Substitutions in an antibody Fv modelled against a cyanobacterial ester cyclase

The target is an ester cyclase from Cyanophyceae, possibly a single domain of it: MMYTQQTDYKTVIRDRFYHQAVDGNHLELIDEIFSPDCKFYASGEQEAVGRDAFKDYLSLFREALNFRHSVDDQIAEGDKVTTRWTVRGKHTKSLLGYEGRGNEVLYSGISIFEFNGSGQVVEVWSAFDQLGLHKQLGAAEPTPF

The starting Fv, with its heavy and light chains each numbered sequentially, is: VH: QVQLQQSGPELVRPGASVKMSCKASGYTLENYAMHWVKQRPGQALEWIGMIIQGAGLNTLNQKFRGKATLNVDKSSNTAYMQLSSLTSEDSAVYYCARLFGEYHYWGQGTTLTVSS VL: DIQMTQSPASLSASVGETVTITCRASENIKESLTWYQQKQGKSPQLLVYNANNLKEGVPSRFSGSGSGTQFSLKINSLQPEDFGGYFCQHDRKQPITFGGGTKLEVK

The two are predicted to dock like this:
Amino acid sequence: MMYTQQTDYKTVIRDRFYHQAVDGNHLELIDEIFSPDCKFYASGEQEAVGRDAFKDYLSLFREALNFRHSVDDQIAEGDKVTTRWTVRGKHTKSLLGYEGRGNEVLYSGISIFEFNGSGQVVEVWSAFDQLGLHKQLGAAEPTPF
Amino acid sequence: QVQLQQSGPELVRPGASVKMSCKASGYTLENYAMHWVKQRPGQALEWIGMIIQGAGLNTLNQKFRGKATLNVDKSSNTAYMQLSSLTSEDSAVYYCARLFGEYHYWGQGTTLTVSS
Amino acid sequence: DIQMTQSPASLSASVGETVTITCRASENIKESLTWYQQKQGKSPQLLVYNANNLKEGVPSRFSGSGSGTQFSLKINSLQPEDFGGYFCQHDRKQPITFGGGTKLEVK
């Protein structure tokens, strides 16, 4: 029975969050999956952002990259789910100071989701390949003449 | 305005089953946790379990596994709890509740009396 | 399971006094603690959520404090309507558990 709860949390993250809310562009589901006071810690940051800022972030990246996630692996223990994911997308609009040039992007990361007693996420920690993303967006070389 | 309206009092015999309802208004029940709580006089409240139908989450306190079954009917926006194999220890007031940050709503309670 | 130890179980006080009720969690629950008032025969009523956030409409004489494993509900200048039952609840993880309650009676 306890392993069933962990399996349900994995399914919420894989299916409801990544496939439906994020990749399916149903960001209203974020309000159902995540608590209003959910703390989101971006890669390397010590300060959390709130749920609304997180939704803005997702919208910005989706518009620029038209990305899709694959959930490569999930590990659950107690009230936490760790998900290893890969993003594939196409850079078509301005993102992080780089103009879209139609090139493919591929990067991966790990996110840790912590659930409360009501079955909603209250904290998220993420780390992803930021350097790799910036290189793919165009940080690798100076502008030629 | 959010309201949780529970079904009326039940008087049942030992060994029977009972099904209680909790109709929600003012929000879409299937999208949020509906908790069920037992209160016996002179005792601490006991969490029975919760269900989020839209998330596919349905979890029970170990003490109530085999005793309680939780369901939601999304078309009527109503949660149900069935209690089986009733004994006098099941005599209590049962609440449905939404327990989420500042959004705490409790039903009025359903009194169950199990008497031979 | 996280055990919530609430004290005192019973408390006598006069109108105008200040009282404090405590809850201790058996493990770190951060700020995931809720305080309720419950009058006899009635549903619980939310007072404080997330340890120290007063629900809209609850009088400012109520306040919650604490984090981790030690939490308090303080009622300044008791009013006649404040007598009744009080209990805490955590929702840090399942199962959700409740404190044993405090009966606040007029002296």
């Amino acid at each position: 029975m306890m392993y069933t709860q962990q399996t349900d949390y994995k399914t919420v993250i894989r299916d409801r969050f990544y496939h439906q809310a994020v990749d399916g562009n149903h960001l209203e589901l974020i309000d159902e999956i995540f608590s209003p006071d959910c703390k989101f810690y971006a890669s390397g940051e010590q300060e959390a952002v709130g749920r609304d800022a997180f939704k803005d972030y997702l919208s910005l990246f989706r518009e620029a990259l038209n990305f899709r996630h694959s959930v490569d692996d999930q590990i659950a223990e107690g009230d936490k789910v760790t998900t290893r994911w890969t993003v594939r997308g196409k850079h078509t609009k301005s993102l992080l100071g780089y103009e879209g040039r139609g090139n493919e992007v591929l990067y991966s990361g790990i996110s840790i989701f912590e659930f409360n007693g009501s079955g909603q996420v209250v904290e998220v920690w993420s780390a992803f390949d930021q350097l790799g993303l910036h290189k793919q967006l165009g940080a690798a070389e100076p502008t030629p003449f | 305005q959010v309201q949780l309206q529970q079904s009326g009092p039940e008087l049942v015999r030992p060994g029977a089953s009972v099904k209680m309802s909790c109709k929600a208004s003012g929000y879409t029940l299937e999208n949020y946790a509906m908790h069920w709580v037992k209160q016996r006089p002179g005792q601490a409240l006991e969490w029975i379990g919760m269900i989020i139908q839209g998330a596919g989450l349905n979890t029970l306190n170990q003490k109530f596994r085999g005793k309680a079954t939780l369901n939601v009917d999304k078309s009527s926006n109503t949660a149900y709890m069935q209690l089986s194999s009733l004994t006098s220890e099941d005599s209590a007031v049962y609440y449905c509740a939404r327990l989420f940050g500042e959004y705490h709503y409790w039903g009025q309670g359903t009194t169950l009396t199990v008497s031979s | 399971d996280i055990q919530m130890t609430q004290s005192p179980a019973s408390l006598s006080a006069s109108v105008g006094e200040t009282v404090t009720i405590t809850c201790r969690a058996s493990e770190n629950i951060k700020e995931s603690l809720t305080w309720y008032q419950q009058k006899q025969g009635k549903s619980p009523q939310l007072l404080v959520y997330n340890a120290n956030n007063l629900k809209e409409g609850v009088p400012s004489r109520f306040s919650g404090s604490g984090s981790g494993t030690q939490f308090s509900l303080k009622i300044n200048s008791l009013q006649p309507e404040d007598f009744g039952g009080y209990f805490c609840q955590h929702d840090r993880k399942q199962p959700i558990t409740f404190g044993g309650g405090t009966k606040l009676e007029v002296k």

All structures and changes in binding described here come from computation, not experiment.

The first mutant combines heavy I52Y/L57F/L99V with light K30Y, and predicted affinity falls far below that of the starting design, which serves as the reference. In the reference, heavy L57 in CDR-H2 packs against target D8, Y9, V12 and G119, while heavy I52 only grazes target S118 and G119. Heavy L99 in CDR-H3 makes a backbone hydrogen bond to target S118, and light K30 in CDR-L1 forms salt bridges with target E114 and E123. The mutant cannot be placed reliably on the target, so its contacts are unknown. Lost charge pairing and crowding by two new aromatic rings in CDR-H2 are both plausible causes, but they cannot be separated.

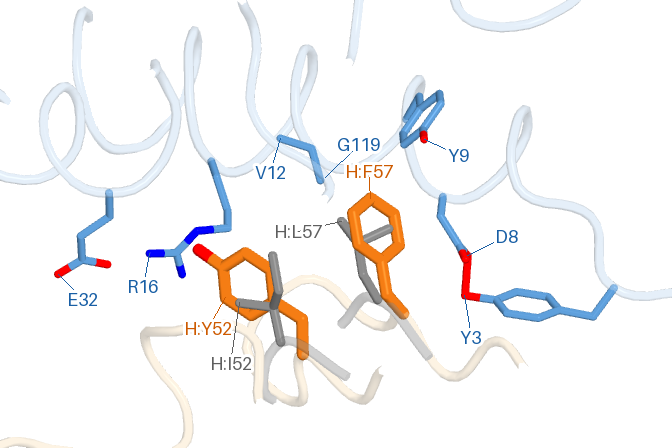
Heavy L57F and I52Y near target D8, Y9, V12 and G119, with old side chains in gray, new ones in orange and target residues in blue. Here and below, any dashes link polar atoms that lie close in one sampled model; the text goes by what most predictions agree on, which may be fewer bonds.

Heavy A55L on its own is predicted to destabilize the complex, and the reference stands. The alanine, in CDR-H2, packs against R16 on a target helix. Leucine offers more nonpolar surface but needs more room. With no dependable model of the bound mutant, the contacts do not explain the loss.

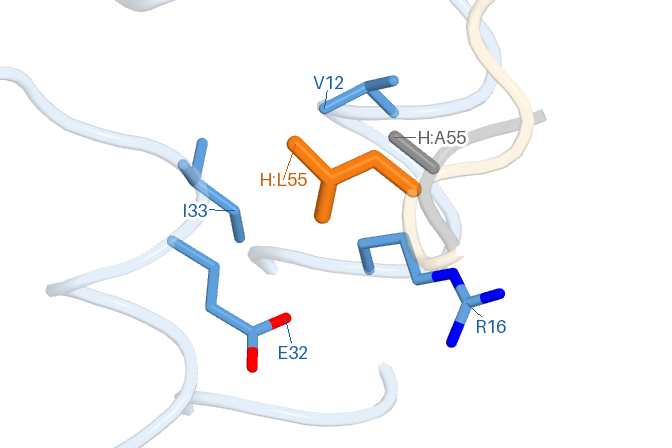
Heavy A55L beside target V12, R16, E32 and I33.

With heavy L57I/F100V and light D91S/K93F, computed binding goes down steeply, and the mutant is discarded. In the reference, heavy L57 covers the patch around target Y9, and heavy F100 in CDR-H3 lies against target P36 and Q120. In CDR-L3, light D91 shares a backbone-to-backbone hydrogen bond with target G117, and light K93 skims target D79, N116 and G117. The bound arrangement is again uncertain. Altering three contacting loops at once may disturb the overall fit, though no single substitution can be blamed.

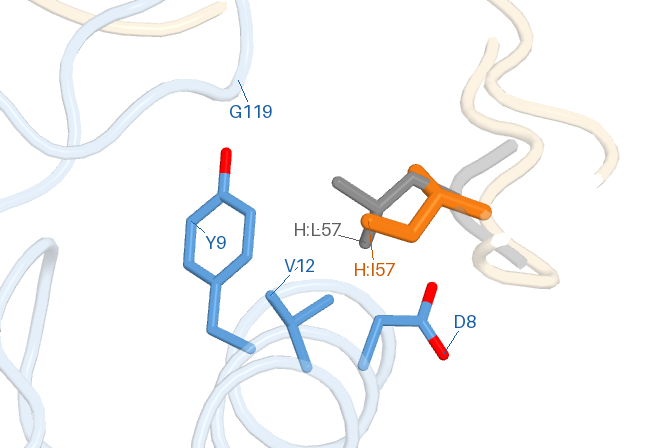
Heavy L57I with target D8, Y9, V12 and G119.

Light K93R leaves predicted affinity about level and is not adopted. Arginine keeps the positive charge and, like lysine, only brushes target D79, N116 and G117. The exchange creates no firm contact, consistent with its neutral effect.

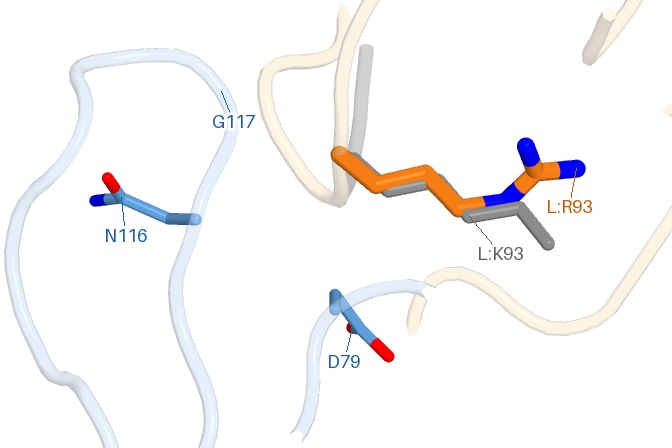
Light K93R next to target D79, N116 and G117.

The heavy G54W/A55E/G56K/L99Y mutant is far inferior by the score and is set aside. In the reference, heavy G54 and G56 lie at the edge of target R16 and D8, respectively, heavy A55 rests on R16, and the heavy L99 backbone bonds to target S118. The new charges look complementary to R16 and D8, yet no convincing bound structure emerges. Replacing two glycines and an alanine in a row with large residues may restrict or overfill CDR-H2, although heavy L99Y could also contribute.

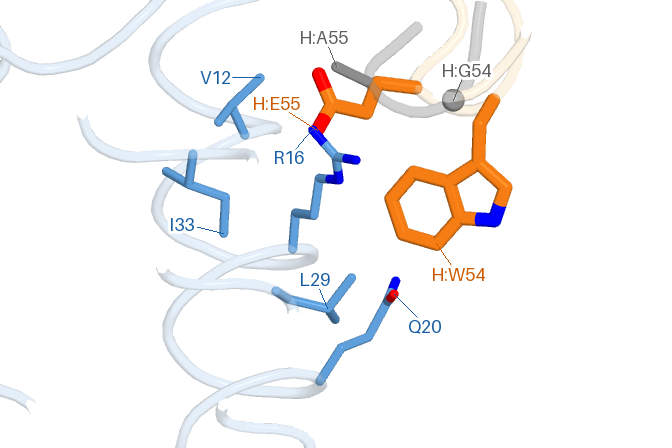
Heavy G54W and A55E, laid onto the reference pose, near target V12, R16, Q20, L29 and I33.

For heavy N31H/G54S/A55L with light K93R, predicted affinity rises, and this mutant becomes the reference. Heavy H31 in CDR-H1 preserves the hydrogen bond and packing that asparagine had with target E32. Heavy S54, where glycine had little contact, hydrogen-bonds to target R16 through the backbone and also to E32. Heavy L55 extends the packing from R16 alone to target E32 and I33. Light R93 now rests against target D79, while a hydrogen bond from light N50 to target D37 is lost. Since A55L alone is unfavorable and K93R alone is neutral, the gain appears to depend on the other substitutions or on the combination. One possibility is that the new polar contacts hold CDR-H2 where the leucine can fit.

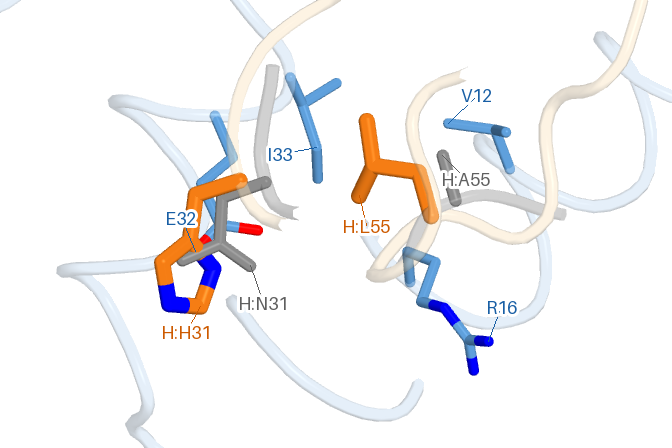
Heavy A55L and N31H with target V12, R16, E32 and I33.

Heavy F100D is predicted to stabilize the complex and is carried into the reference. The phenylalanine's packing against target P36 and Q120 disappears, and the aspartate makes only slight contact with target S118 and Q120. Elsewhere, light N50 in CDR-L2 regains its hydrogen bond to target D37. Removing the ring may let the neighboring loops settle more favorably, since the aspartate's own contacts do not account for the gain.

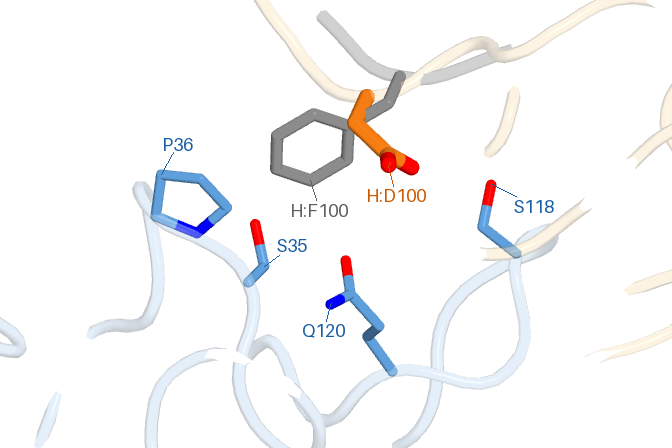
Heavy F100D near target S35, P36, S118 and Q120.

Computed binding holds roughly steady with heavy L99N, so leucine stays. In the current reference this residue has only marginal contact with target S118, and the same is true of asparagine. Heavy A33 loses its packing against S118 without evident cost. The side chain at heavy position 99 seems to contribute little directly.

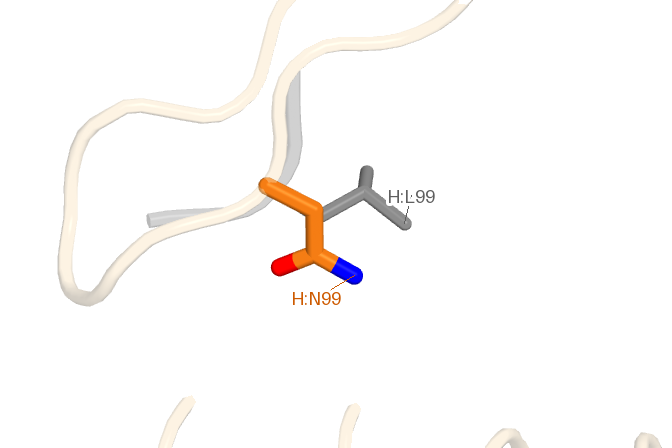
Heavy L99N, with no target residue close enough to be drawn.

On introducing heavy G101R, computed binding goes up, and the mutant replaces the reference. The glycine in CDR-H3 scarcely reaches target D37. Arginine packs along target P36 and D37 and forms a salt bridge with D37. Its long side chain suits this loop, offering a hydrocarbon stretch to the proline and a positive tip to the aspartate. As the only substitution in this mutant, it can be credited with the gain, probably through these contacts.

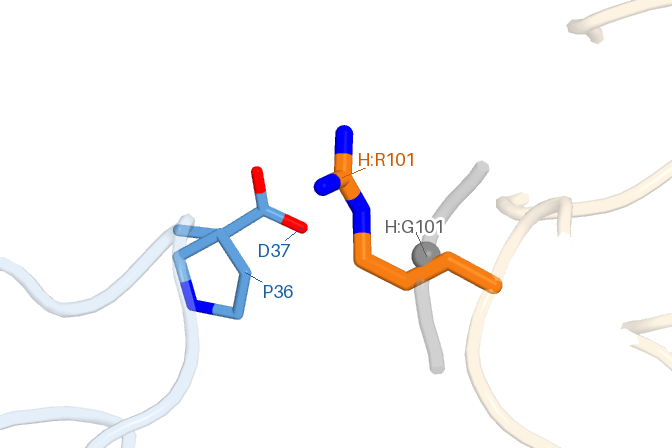
Heavy G101R with target P36 and D37.

Heavy Y103L is neither superior nor inferior by the score and is not retained. Although the position belongs to CDR-H3, neither tyrosine nor leucine keeps a consistent contact with the target, so the aromatic ring appears dispensable for the modelled interface.

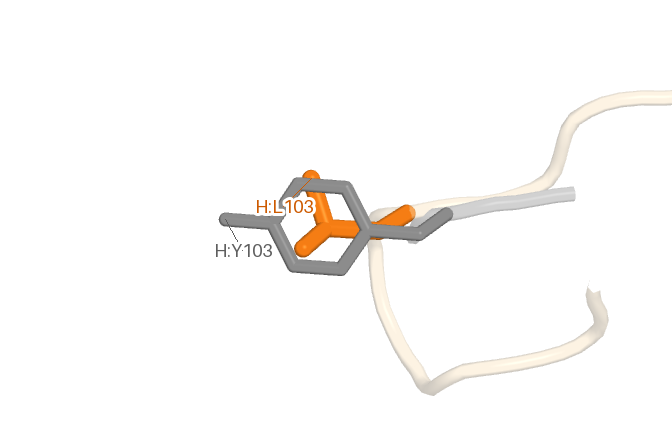
Heavy Y103L, with no target residue near enough to show.

Predicted affinity is essentially unchanged by light E31N, and the reference keeps its glutamate. The substitution removes a negative charge from CDR-L1, next to light K30. That might be expected to help near an acidic surface, but neither side chain engages the target in any lasting way.

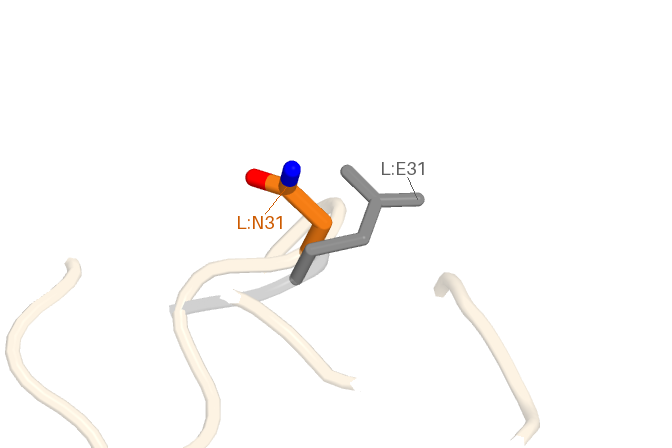
Light E31N, with no target residue within drawing range.

Heavy L29V is predicted neither to stabilize nor to destabilize the complex, and leucine is kept. This CDR-H1 position lacks a persistent target contact with either residue, and the shorter nonpolar side chain is apparently tolerated.

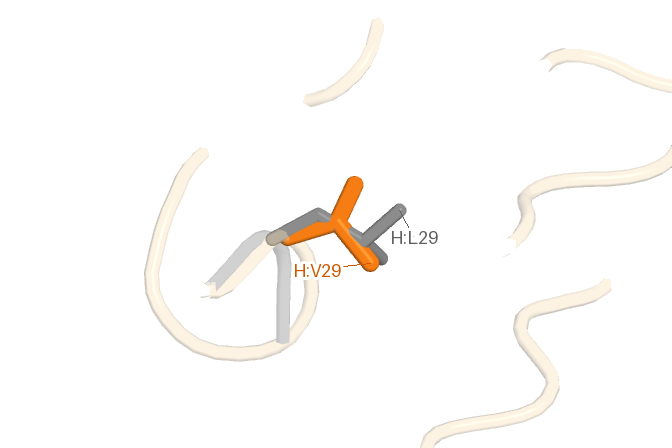
Heavy L29V, with no target residue close enough to appear.

When heavy I52V/L57S/R101K is joined with light I96L, predicted affinity falls sharply, leaving the reference in place. Heavy S57 gains a hydrogen bond to target D8 but gives up the leucine's packing on target D8, Y9 and G119. Heavy K101 keeps the salt bridge with target D37 but loses the arginine's packing on P36 and D37. Heavy V52 still grazes target S118, though no longer G119, and light L96 packs on target G117 as isoleucine does. The pattern suggests that polar contacts do not make up for lost packing, although the cost cannot be divided among the substitutions.

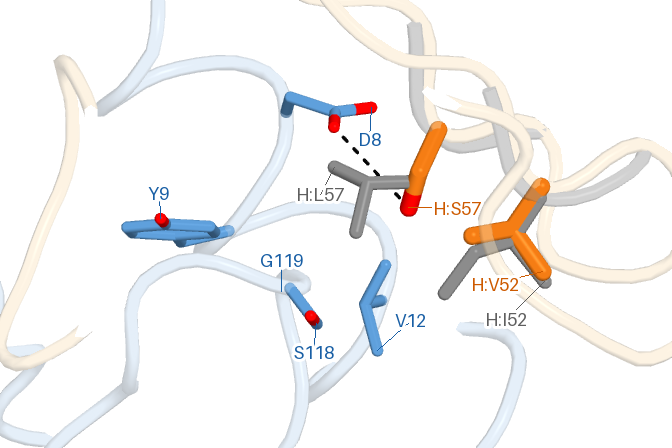
Heavy L57S and I52V near target D8, Y9, V12, S118 and G119.

Heavy L55Y is inferior by the score and is dropped. Tyrosine retains packing on target R16 and E32, exchanges target I33 for V12, and adds a hydrogen bond to the backbone of target G119. However, heavy H31 stops packing on E32, and heavy S54 loses its backbone hydrogen bond to R16. The larger ring probably makes its own contacts at the expense of its neighbors' fit.

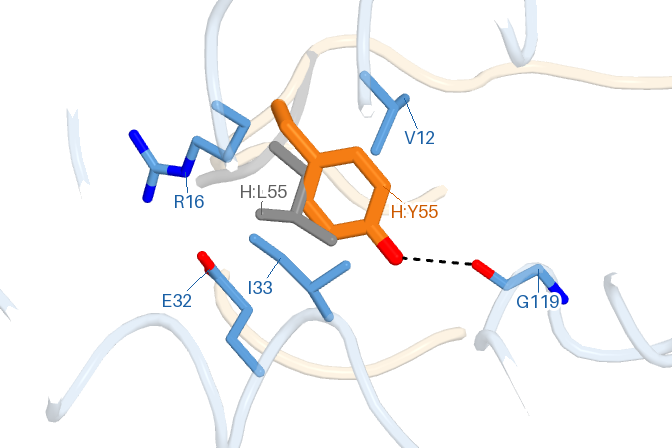
Heavy L55Y among target V12, R16, E32, I33 and G119.

With heavy S54E, computed binding stays about the same, and serine is retained. The backbone hydrogen bond to target R16 survives. The hydrogen bond to target E32 gives way to packing that brings two negative charges close together, and heavy R65 in the framework gains a hydrogen bond to the backbone of target Y3. These effects may offset one another, and the serine's bond to E32 is evidently not essential in the model.

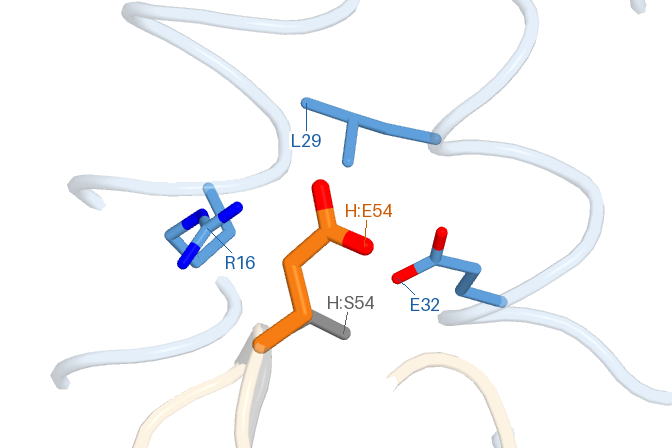
Heavy S54E beside target R16, L29 and E32.

The best design overall carries heavy N31H/G54S/A55L/F100D/G101R and light K93R. It is far superior to the starting design by the score, and its interface is predicted with confidence.

Its sequence is: VH: QVQLQQSGPELVRPGASVKMSCKASGYTLEHYAMHWVKQRPGQALEWIGMIIQSLGLNTLNQKFRGKATLNVDKSSNTAYMQLSSLTSEDSAVYYCARLDREYHYWGQGTTLTVSS VL: DIQMTQSPASLSASVGETVTITCRASENIKESLTWYQQKQGKSPQLLVYNANNLKEGVPSRFSGSGSGTQFSLKINSLQPEDFGGYFCQHDRRQPITFGGGTKLEVK

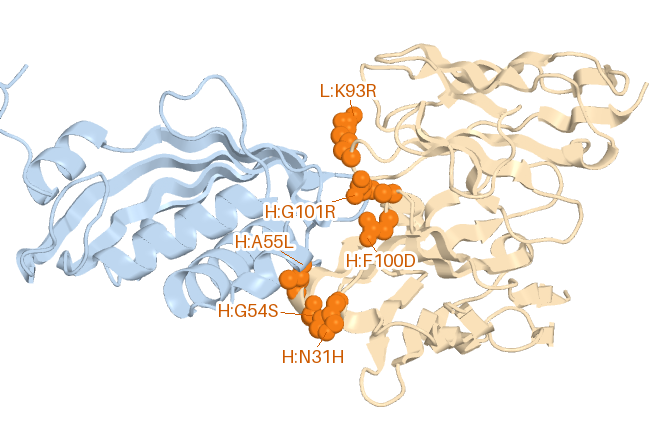
The whole final complex, with the target in pale blue, the binder in pale orange and the side chains that differ from the start as orange spheres.

The predictions favor a binder that surrounds the target loop at G117 and S118 while covering the adjacent helices. Light D91, Q94 and I96 meet G117 through backbone hydrogen bonds and packing, and heavy H35 and M50 meet S118, although these residues are never varied alone. On the helices, the favored arrangement has leucine at heavy 57 against target D8, Y9 and G119, and leucine at heavy 55 against target R16, E32 and I33. The latter is favored only in combination, here with hydrogen-bonding residues at heavy 31 and 54 and arginine at light 93.

The acidic sites around this core are best matched by long, positive side chains. The clearest case is arginine at heavy 101, which both pairs with target D37 and packs on P36. Light K30 and R92 pair with target E114, and light R92 and R93 engage target D79. At heavy 100, the predictions prefer aspartate to the bulky phenylalanine, while the substitutions tested singly at heavy 29, 99 and 103 and light 31 offer no gain. They argue against tyrosine at heavy 55 and, less specifically, against combinations that load CDR-H2 with large side chains or trade close packing for isolated polar contacts.